Client: The target is a Rieske 2Fe-2S domain-containing protein from Flavobacteriales: MKHEDLDWIAFSPETQAELARHSEEGFMIIVQQKRVGDIVLTYHNDRWHAMKNRCPHQGFSFVGGRITPAGEIECPIHKYRFNLNDGKEKSQTCPSVPIYPIREEEGRYEIGIKKSIWSFLRF

The starting nanobody, numbered sequentially along its chain, is: QVQLVESGGGLVQAGGSLRLSCAASGRTSTIVYMGWFRQAPGKEREFVAAILMSTGNTYYADSVKGRFTISRDNAKNTVYLQMNSLKPEDTAVYYCAATNIYRDPRVESYWGYWGQGTQVTVSS

Folding the sequences together gives this model.
């Protein structure tokens, strides 16, 4: 994986409480992130995963779908499956879903978002 | 933040019908379920109905199945509760609610956004 510069942004206190309370397989919560929009957070195999809450096929929400034992999110509308780690669809008929890394820092969950080219240019 | 505004409550005779409405505003794109809870005097608040905003799947308390129908208008971020064959035991304050959590919608603690409630009174 590329080690590009990421901004690590903490979730709101309300979201932190939900993540702490609901660390259980298949749990899903939708949050708004200022820079990337709606994100689905889901718990699979003892880790939180974050991805854009927009299925690339036709733009539908992933909510209502399922998490497969193989670590895929399944769109509820057309049943396309996307890998939670890299966002790739198995048959490669759809574009990938943007995936955002999650880390725990100082007792808080943070989402990693690529630095904006504008923040780089702000001298 | 999501704000919810209910309307449509009132007084109705047993066997009658009412339609409740709930309009959501604010960060509505994060809403997973919208639904209705109710609280009769001296009782705990109880689940009535929910709709999964992404698919339209519906969920009902056993006590209202076949009599109440929840529906949505996603263009207006509004849900409706059509209440038919009303009984005196349906008398309660009805609360619209919303959550951004995809889990069992019958679990009240998963719901983070609440309206102020609208009174429904069913006379015998």
């Amino acid at each position: 994986m590329k080690h590009e510069d990421l901004d690590w942004i903490a979730f709101s206190p309300e979201t932190q409480a939900e993540l702490a309370r609901h660390s259980e397989e298949g749990f899903m919560i939708i949050v708004q992130q200022k820079r990337v929009g709606d994100i689905v957070l889901t718990y699979h195999n003892d880790r939180w995963h974050a991805m854009k809450n927009r299925c690339p096929h036709q733009g539908f929400s992933f909510v209502g779908g399922r998490i497969t034992p193989a670590g895929e999110i399944e769109c509820p509308i057309h049943k396309y499956r996307f890998n939670l780690n890299d966002g790739k669809e198995k048959s490669q008929t759809c574009p990938s879903v943007p995936i955002y890394p999650i880390r725990e820092e100082e007792g808080r969950y943070e989402i990693g978002i690529k630095k904006s080219i504008w923040s780089f240019l702000r001298f | 933040q999501v704000q919810l505004v209910e309307s449509g409550g009132g007084l109705v005779q047993a066997g009658g019908s009412l339609r409740l409405s709930c309009a959501a505003s604010g960060r509505t794109s994060t809403i997973v379920y919208m639904g209705w809870f109710r609280q009769a005097p001296g009782k705990e608040r109880e689940f009535v109905a929910a709709i999964l905003m992404s698919t339209g799947n519906t969920y009902y308390a056993d006590s209202v199945k076949g009599r109440f129908t929840i529906s949505r208008d996603n263009a207006k971020n509004t849900v409706y509760l059509q209440m038919n064959s009303l009984k005196p035991e349906d008398t309660a304050v009805y609360y619209c609610a919303a959550t951004n959590i995809y889990r069992d919608p019958r679990v009240e603690s998963y719901w983070g956004y609440w309206g102020q409630g609208t009174q429904v009174t069913v006379s015998s």

How does it sit?

Consultant: All structures and binding effects here come from prediction, not laboratory measurement. The binder's CDR3 runs along the target's Phe27 to Ile30, pairing backbones through Asn100 and Tyr102. CDR1 covers target Ile30 to Gln32 and reaches Asp38, while CDR2 meets the loops bearing Val63 and Pro76.

Client: What does the first step, T30V with V107I, do?

Consultant: It ranks worse, with no reliable placement of the binder. Thr30 lies against the target's strand at Ile30, Val31 and Gln32, whereas Val107 has no steady contact. Valine keeps threonine's shape without its hydroxyl, which may matter, but neither mutation is isolated.

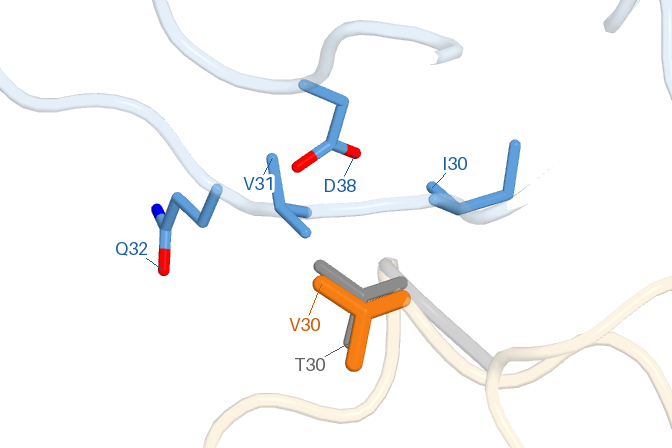
T30V beside target Ile30, Val31, Gln32 and Asp38, with the old side chain gray, the new one orange and target residues blue. The close-ups each come from a single predicted structure, whose polar contacts are dashed; a bond that most other predictions lack is treated as absent in the text.

Client: And T55M, in CDR2?

Consultant: Predicted binding is greatly improved, making this the current lead. Thr55 touches only target Pro76; methionine also reaches Gly64. A longer, flexible, nonpolar side chain probably fills the space between these loops better. Binder Ser54 loses its hold on target Val63, while Asn100 gains a hydrogen bond to target Glu18.

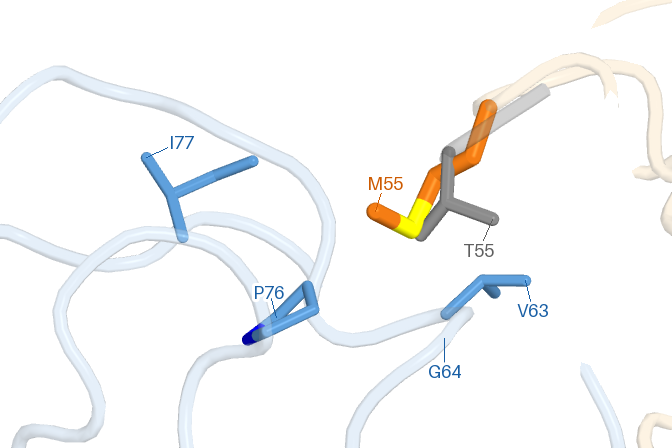
T55M with target Val63, Gly64, Pro76 and Ile77.

Client: What about R103L?

Consultant: That scores far below the current lead, and the pose becomes uncertain. Arg103 forms a salt bridge with target Glu24 and rests against Phe27. Leucine is shorter and uncharged, so the loss probably reflects reach, charge or both.

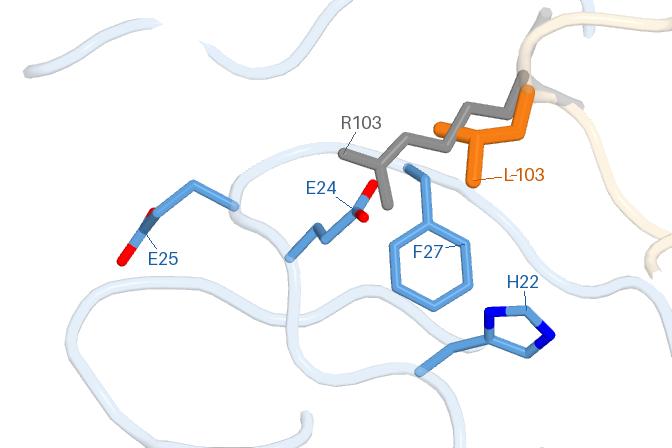
R103L with target His22, Glu24, Glu25 and Phe27.

Client: Suppose V32I and N100M go in together.

Consultant: The pair is computed to be strongly unfavorable, with no dependable pose. Val32 nestles against target Ile30 and Val63, where extra bulk might not fit. Methionine cannot reproduce Asn100's side-chain hydrogen bonds to target Glu18 and the Ile30 backbone. Either could be responsible.

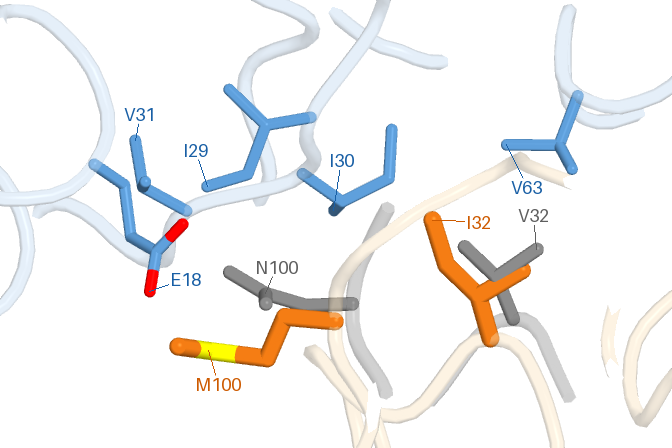
N100M and V32I with target Glu18, Ile29, Ile30, Val31 and Val63.

Client: How do R27H and Y102F fare?

Consultant: Predicted binding is essentially unchanged, so the current lead stays. Histidine touches target Gln32 as arginine does. Phe102 keeps the backbone pairing with target Met28 and the ring contacts with Met28, Val63 and Gly64. It drops a hydrogen bond to the Gly64 backbone, apparently at little cost.

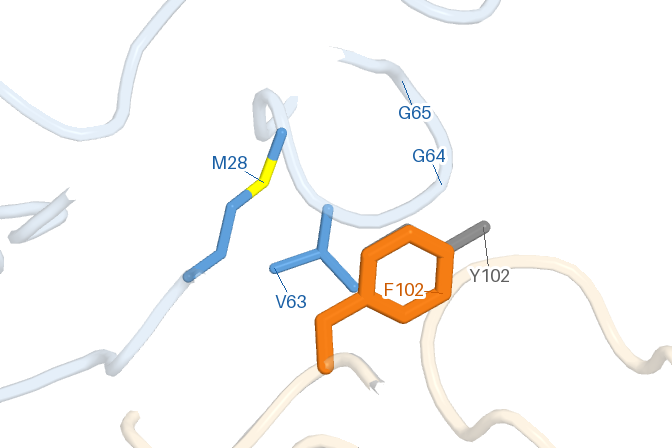
Y102F with target Met28, Val63, Gly64 and Gly65.

Client: And R27Y with Y110K?

Consultant: This ranks better and becomes the current lead, joining Met55. Tyr27 keeps the contact with target Gln32 and adds packing and a hydrogen bond with Asp38. Lys110 gives up tyrosine's contact with target His22 and finds no steady partner. Elsewhere, binder Ser54 regains its bond to the target's Val63 backbone, and Arg103 loses its bridge to target Glu24. The gain cannot be assigned to either mutation alone.

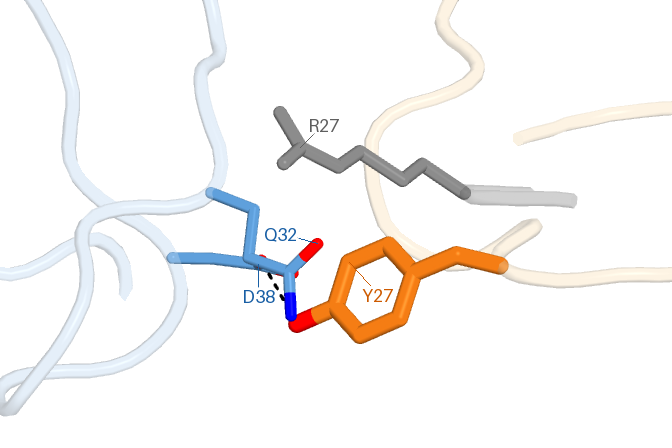
R27Y with target Gln32 and Asp38.

Client: What happens with I101R?

Consultant: Predicted binding is sharply reduced. Like isoleucine, arginine lies against target Glu18 and Phe27, and it even forms a salt bridge with Glu18. But it also approaches the target's positive Arg21. Repulsion, or the cost of sheltering a charge beside Phe27, may outweigh the bridge.

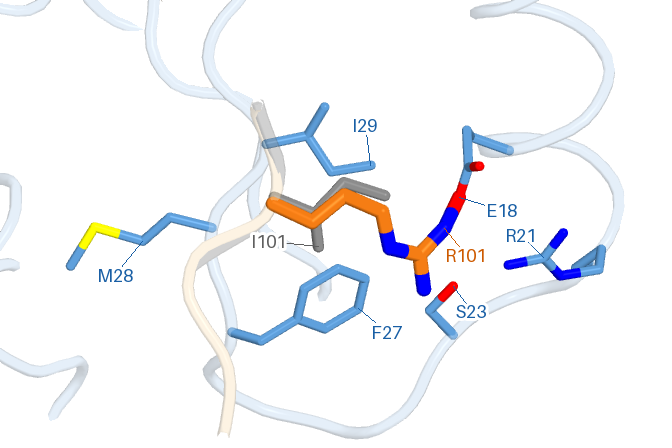
I101R with target Glu18, Arg21, Ser23, Phe27, Met28 and Ile29.

Client: Where does Y27I land?

Consultant: About level with the current lead, which keeps tyrosine. Isoleucine still touches target Gln32 but loses Asp38 entirely, while binder Arg103 regains its bridge to target Glu24. The tyrosine's hydrogen bond therefore looks dispensable.

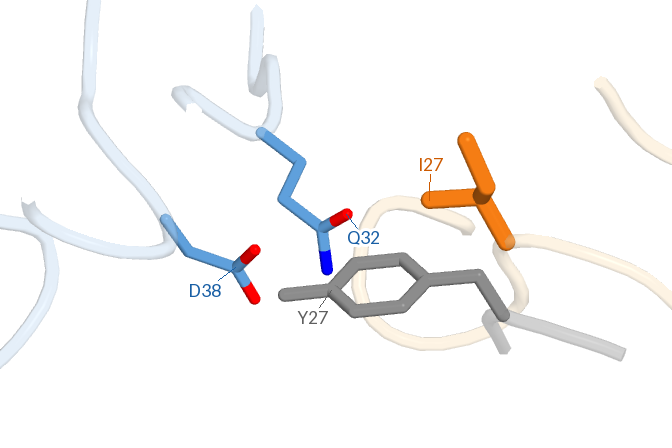
Y27I with target Gln32 and Asp38.

Client: What about S29V plus Y102S?

Consultant: They rank far worse, and the binder shifts. Val29 cannot make serine's hydrogen bond to target Asp38 and ends up by Glu18 and Ile29. Ser102 bonds to the backbone of target Gly64 and Gly65, but loses Val63 and pairs with Gly26 instead of Met28. Losing the ring may let the loop slip, though both mutations could contribute.

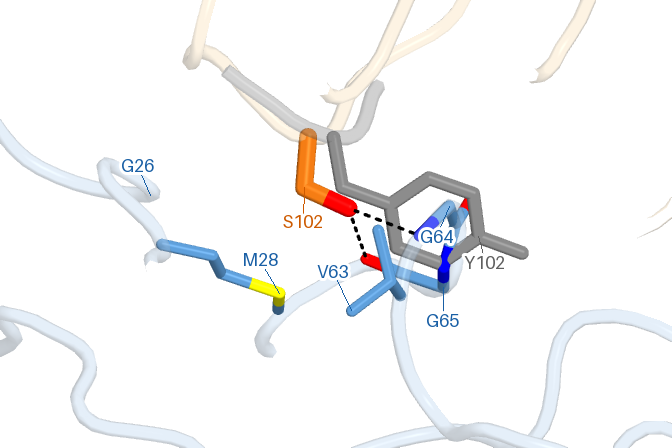
Y102S with target Gly26, Met28, Val63, Gly64 and Gly65, the old binder laid onto the new pose.

Client: And V32E with Y102F?

Consultant: That variant scores far below the current lead and has no trustworthy pose. Since Phe102 is tolerated in an earlier step, suspicion falls on Glu32, which would put a charge against the target's nonpolar Ile30 and Val63.

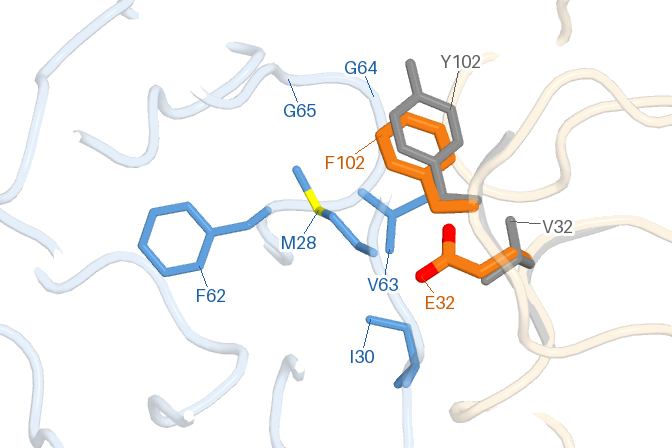
Y102F and V32E with target Met28, Ile30, Phe62, Val63, Gly64 and Gly65, the variant laid onto the earlier design's pose.

Client: How about N100G with S109D?

Consultant: These are computed to be very unfavorable, leaving the placement unresolved. Ser109 has no steady contact to lose. Glycine removes Asn100's side-chain bond to the target's Ile30 backbone and may loosen CDR3, although the added charge could also matter.

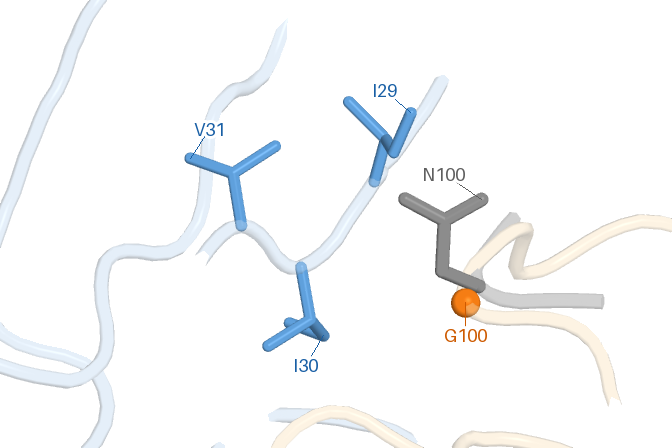
N100G with target Ile29, Ile30 and Val31.

Client: And N100F alone?

Consultant: It ranks far worse. The backbone pairing with target Ile30 survives, and the ring meets Glu18 and Ile29, but the side-chain hydrogen bond is gone. This suggests that added nonpolar contact cannot replace a small amide bonding to the strand's edge.

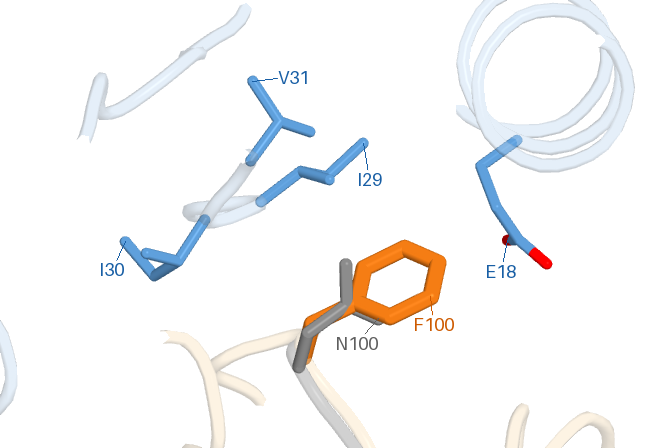
N100F with target Glu18, Ile29, Ile30 and Val31.

Client: What do T30L and I101L give?

Consultant: Predicted binding is reduced. Leu101 keeps target Glu18 and Phe27 and adds Ile29. Leu30, however, only grazes target Ile30 and loses Val31 and Gln32, making it the likelier cause.

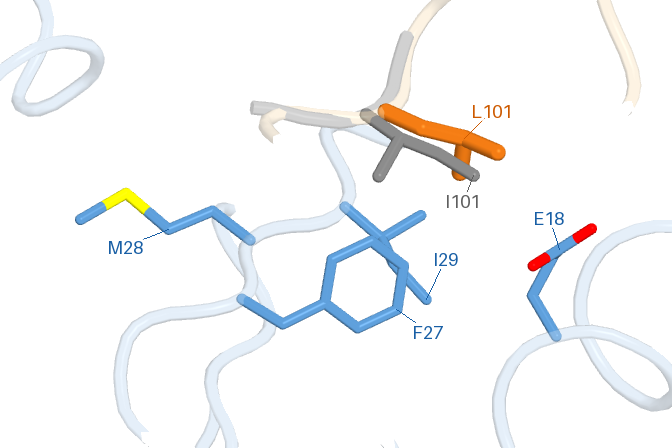
I101L with target Glu18, Phe27, Met28 and Ile29.

Client: And S29R with T30F?

Consultant: The combination scores below the current lead. Arg29 turns the hydrogen bond with target Asp38 into a salt bridge, but Phe30 loses target Val31, and binder Met55 leaves target Pro76. The larger side chains may disturb the fit.

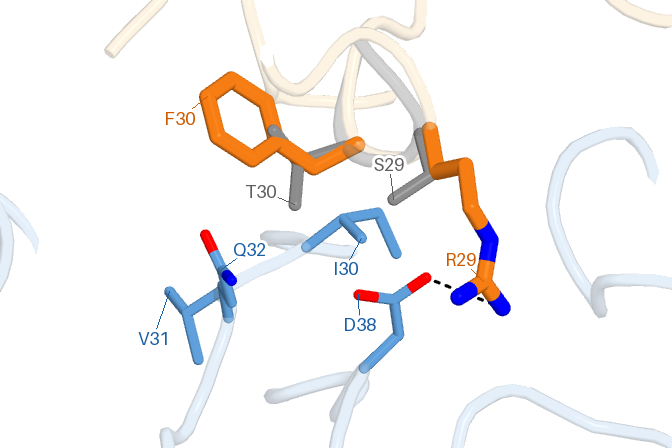
T30F and S29R with target Ile30, Val31, Gln32 and Asp38.

Client: What about T30N and N100S?

Consultant: They rank far worse, with no credible pose. Both positions stay polar, but asparagine lacks Thr30's compact branching, and serine may be too short for Asn100's bond to target Ile30. Their effects cannot be separated.

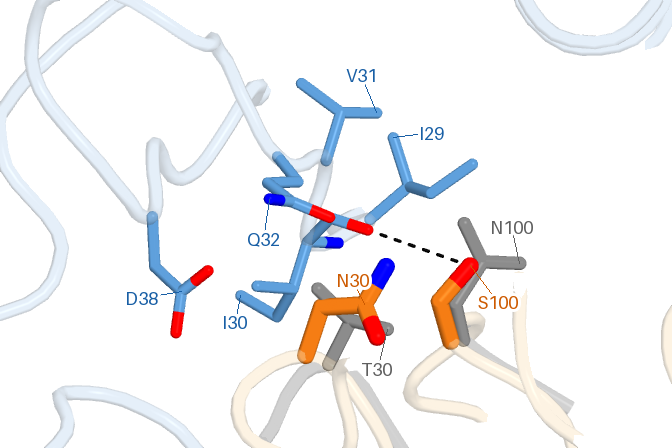
T30N and N100S with target Ile29, Ile30, Val31, Gln32 and Asp38.

Client: How does T30Q do by itself?

Consultant: Predicted binding is greatly reduced. Glutamine retains target Ile30 but loses Val31 and Gln32, and binder Tyr27 lets go of target Asp38. New salt bridges, from binder Glu108 to target Arg21 and Lys110 to target Glu18, do not compensate. Threonine's close fit to the strand seems to matter more.

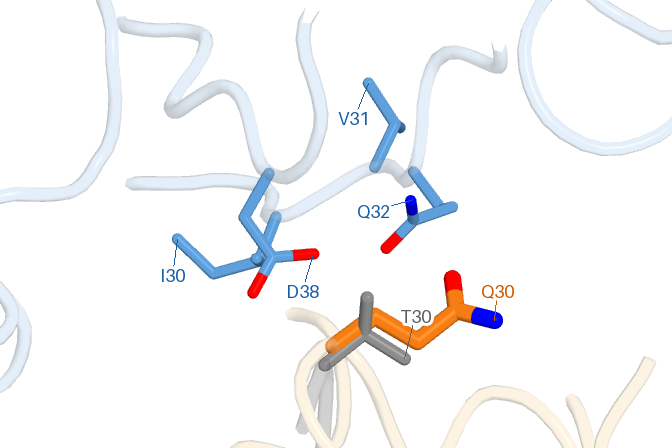
T30Q with target Ile30, Val31, Gln32 and Asp38.

Client: And Y102F on its own?

Consultant: It ranks about the same, so tyrosine stays. The backbone pairing and ring contacts with target Met28, Val63 and Gly64 persist, implying that the hydroxyl adds little.

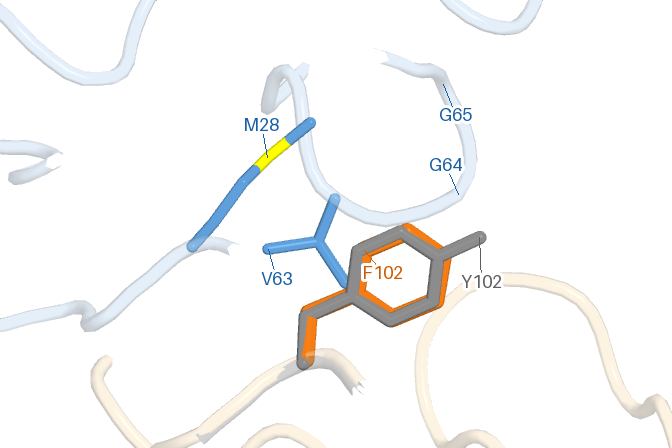
Y102F with target Met28, Val63, Gly64 and Gly65.

Client: What about Y27K with Y102H?

Consultant: Together they score far below the current lead. Lys27 keeps target Gln32 but loses Asp38, a loss tolerated with isoleucine. His102 retains all of tyrosine's partners. The contacts do not explain the drop, though a smaller, more polar ring may suit target Met28 and Val63 poorly.

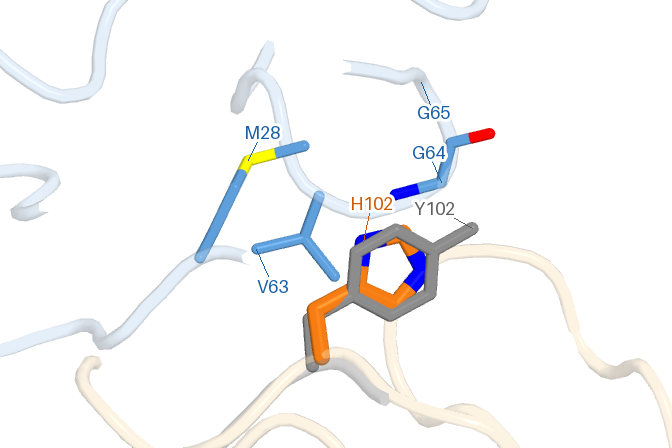
Y102H with target Met28, Val63, Gly64 and Gly65.

Client: Which design comes out best overall?

Consultant: The one carrying R27Y, T55M and Y110K, which ranks far better than the start and has a confidently predicted interface: QVQLVESGGGLVQAGGSLRLSCAASGYTSTIVYMGWFRQAPGKEREFVAAILMSMGNTYYADSVKGRFTISRDNAKNTVYLQMNSLKPEDTAVYYCAATNIYRDPRVESKWGYWGQGTQVTVSS

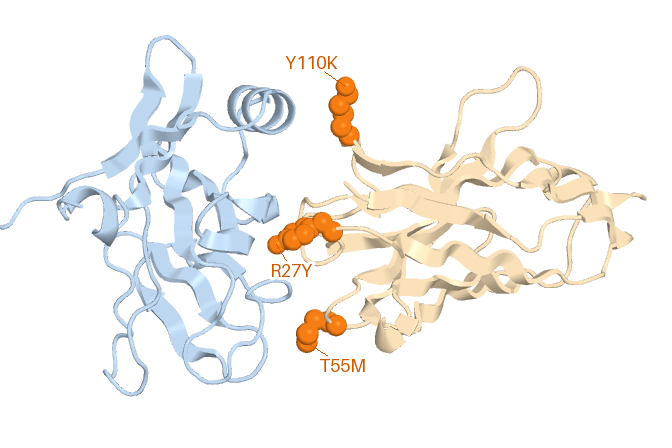
The whole final complex, with the target pale blue, the binder pale orange and side chains that differ from the start as orange spheres.

Client: So what does this target want from a binder?

Consultant: The predictions favor a close fit along the target's Met28 to Gln32, with compact Thr30 against the strand and Asn100 bonding to its backbone. Around that, they favor small, nonpolar Val32 by target Ile30 and Val63, uncharged Ile101 by target Phe27, and tyrosine or phenylalanine at 102 over target Met28 and Val63.

The clearest single gain is Met55, which finally rests against target Pro76 and Ile77. Position 103 favors arginine over leucine; in the final model it lies against target Phe27 and bridges to Glu18. Binder Ser29 bonds to target Asp38, though it is never changed alone, and position 27 accepts several side chains.

The predictions argue against replacing Thr30 or Asn100, putting charge at 32 or 101, and shrinking the ring at 102, although some of that evidence comes only from paired mutations. An extra salt bridge is no guarantee of better predicted binding.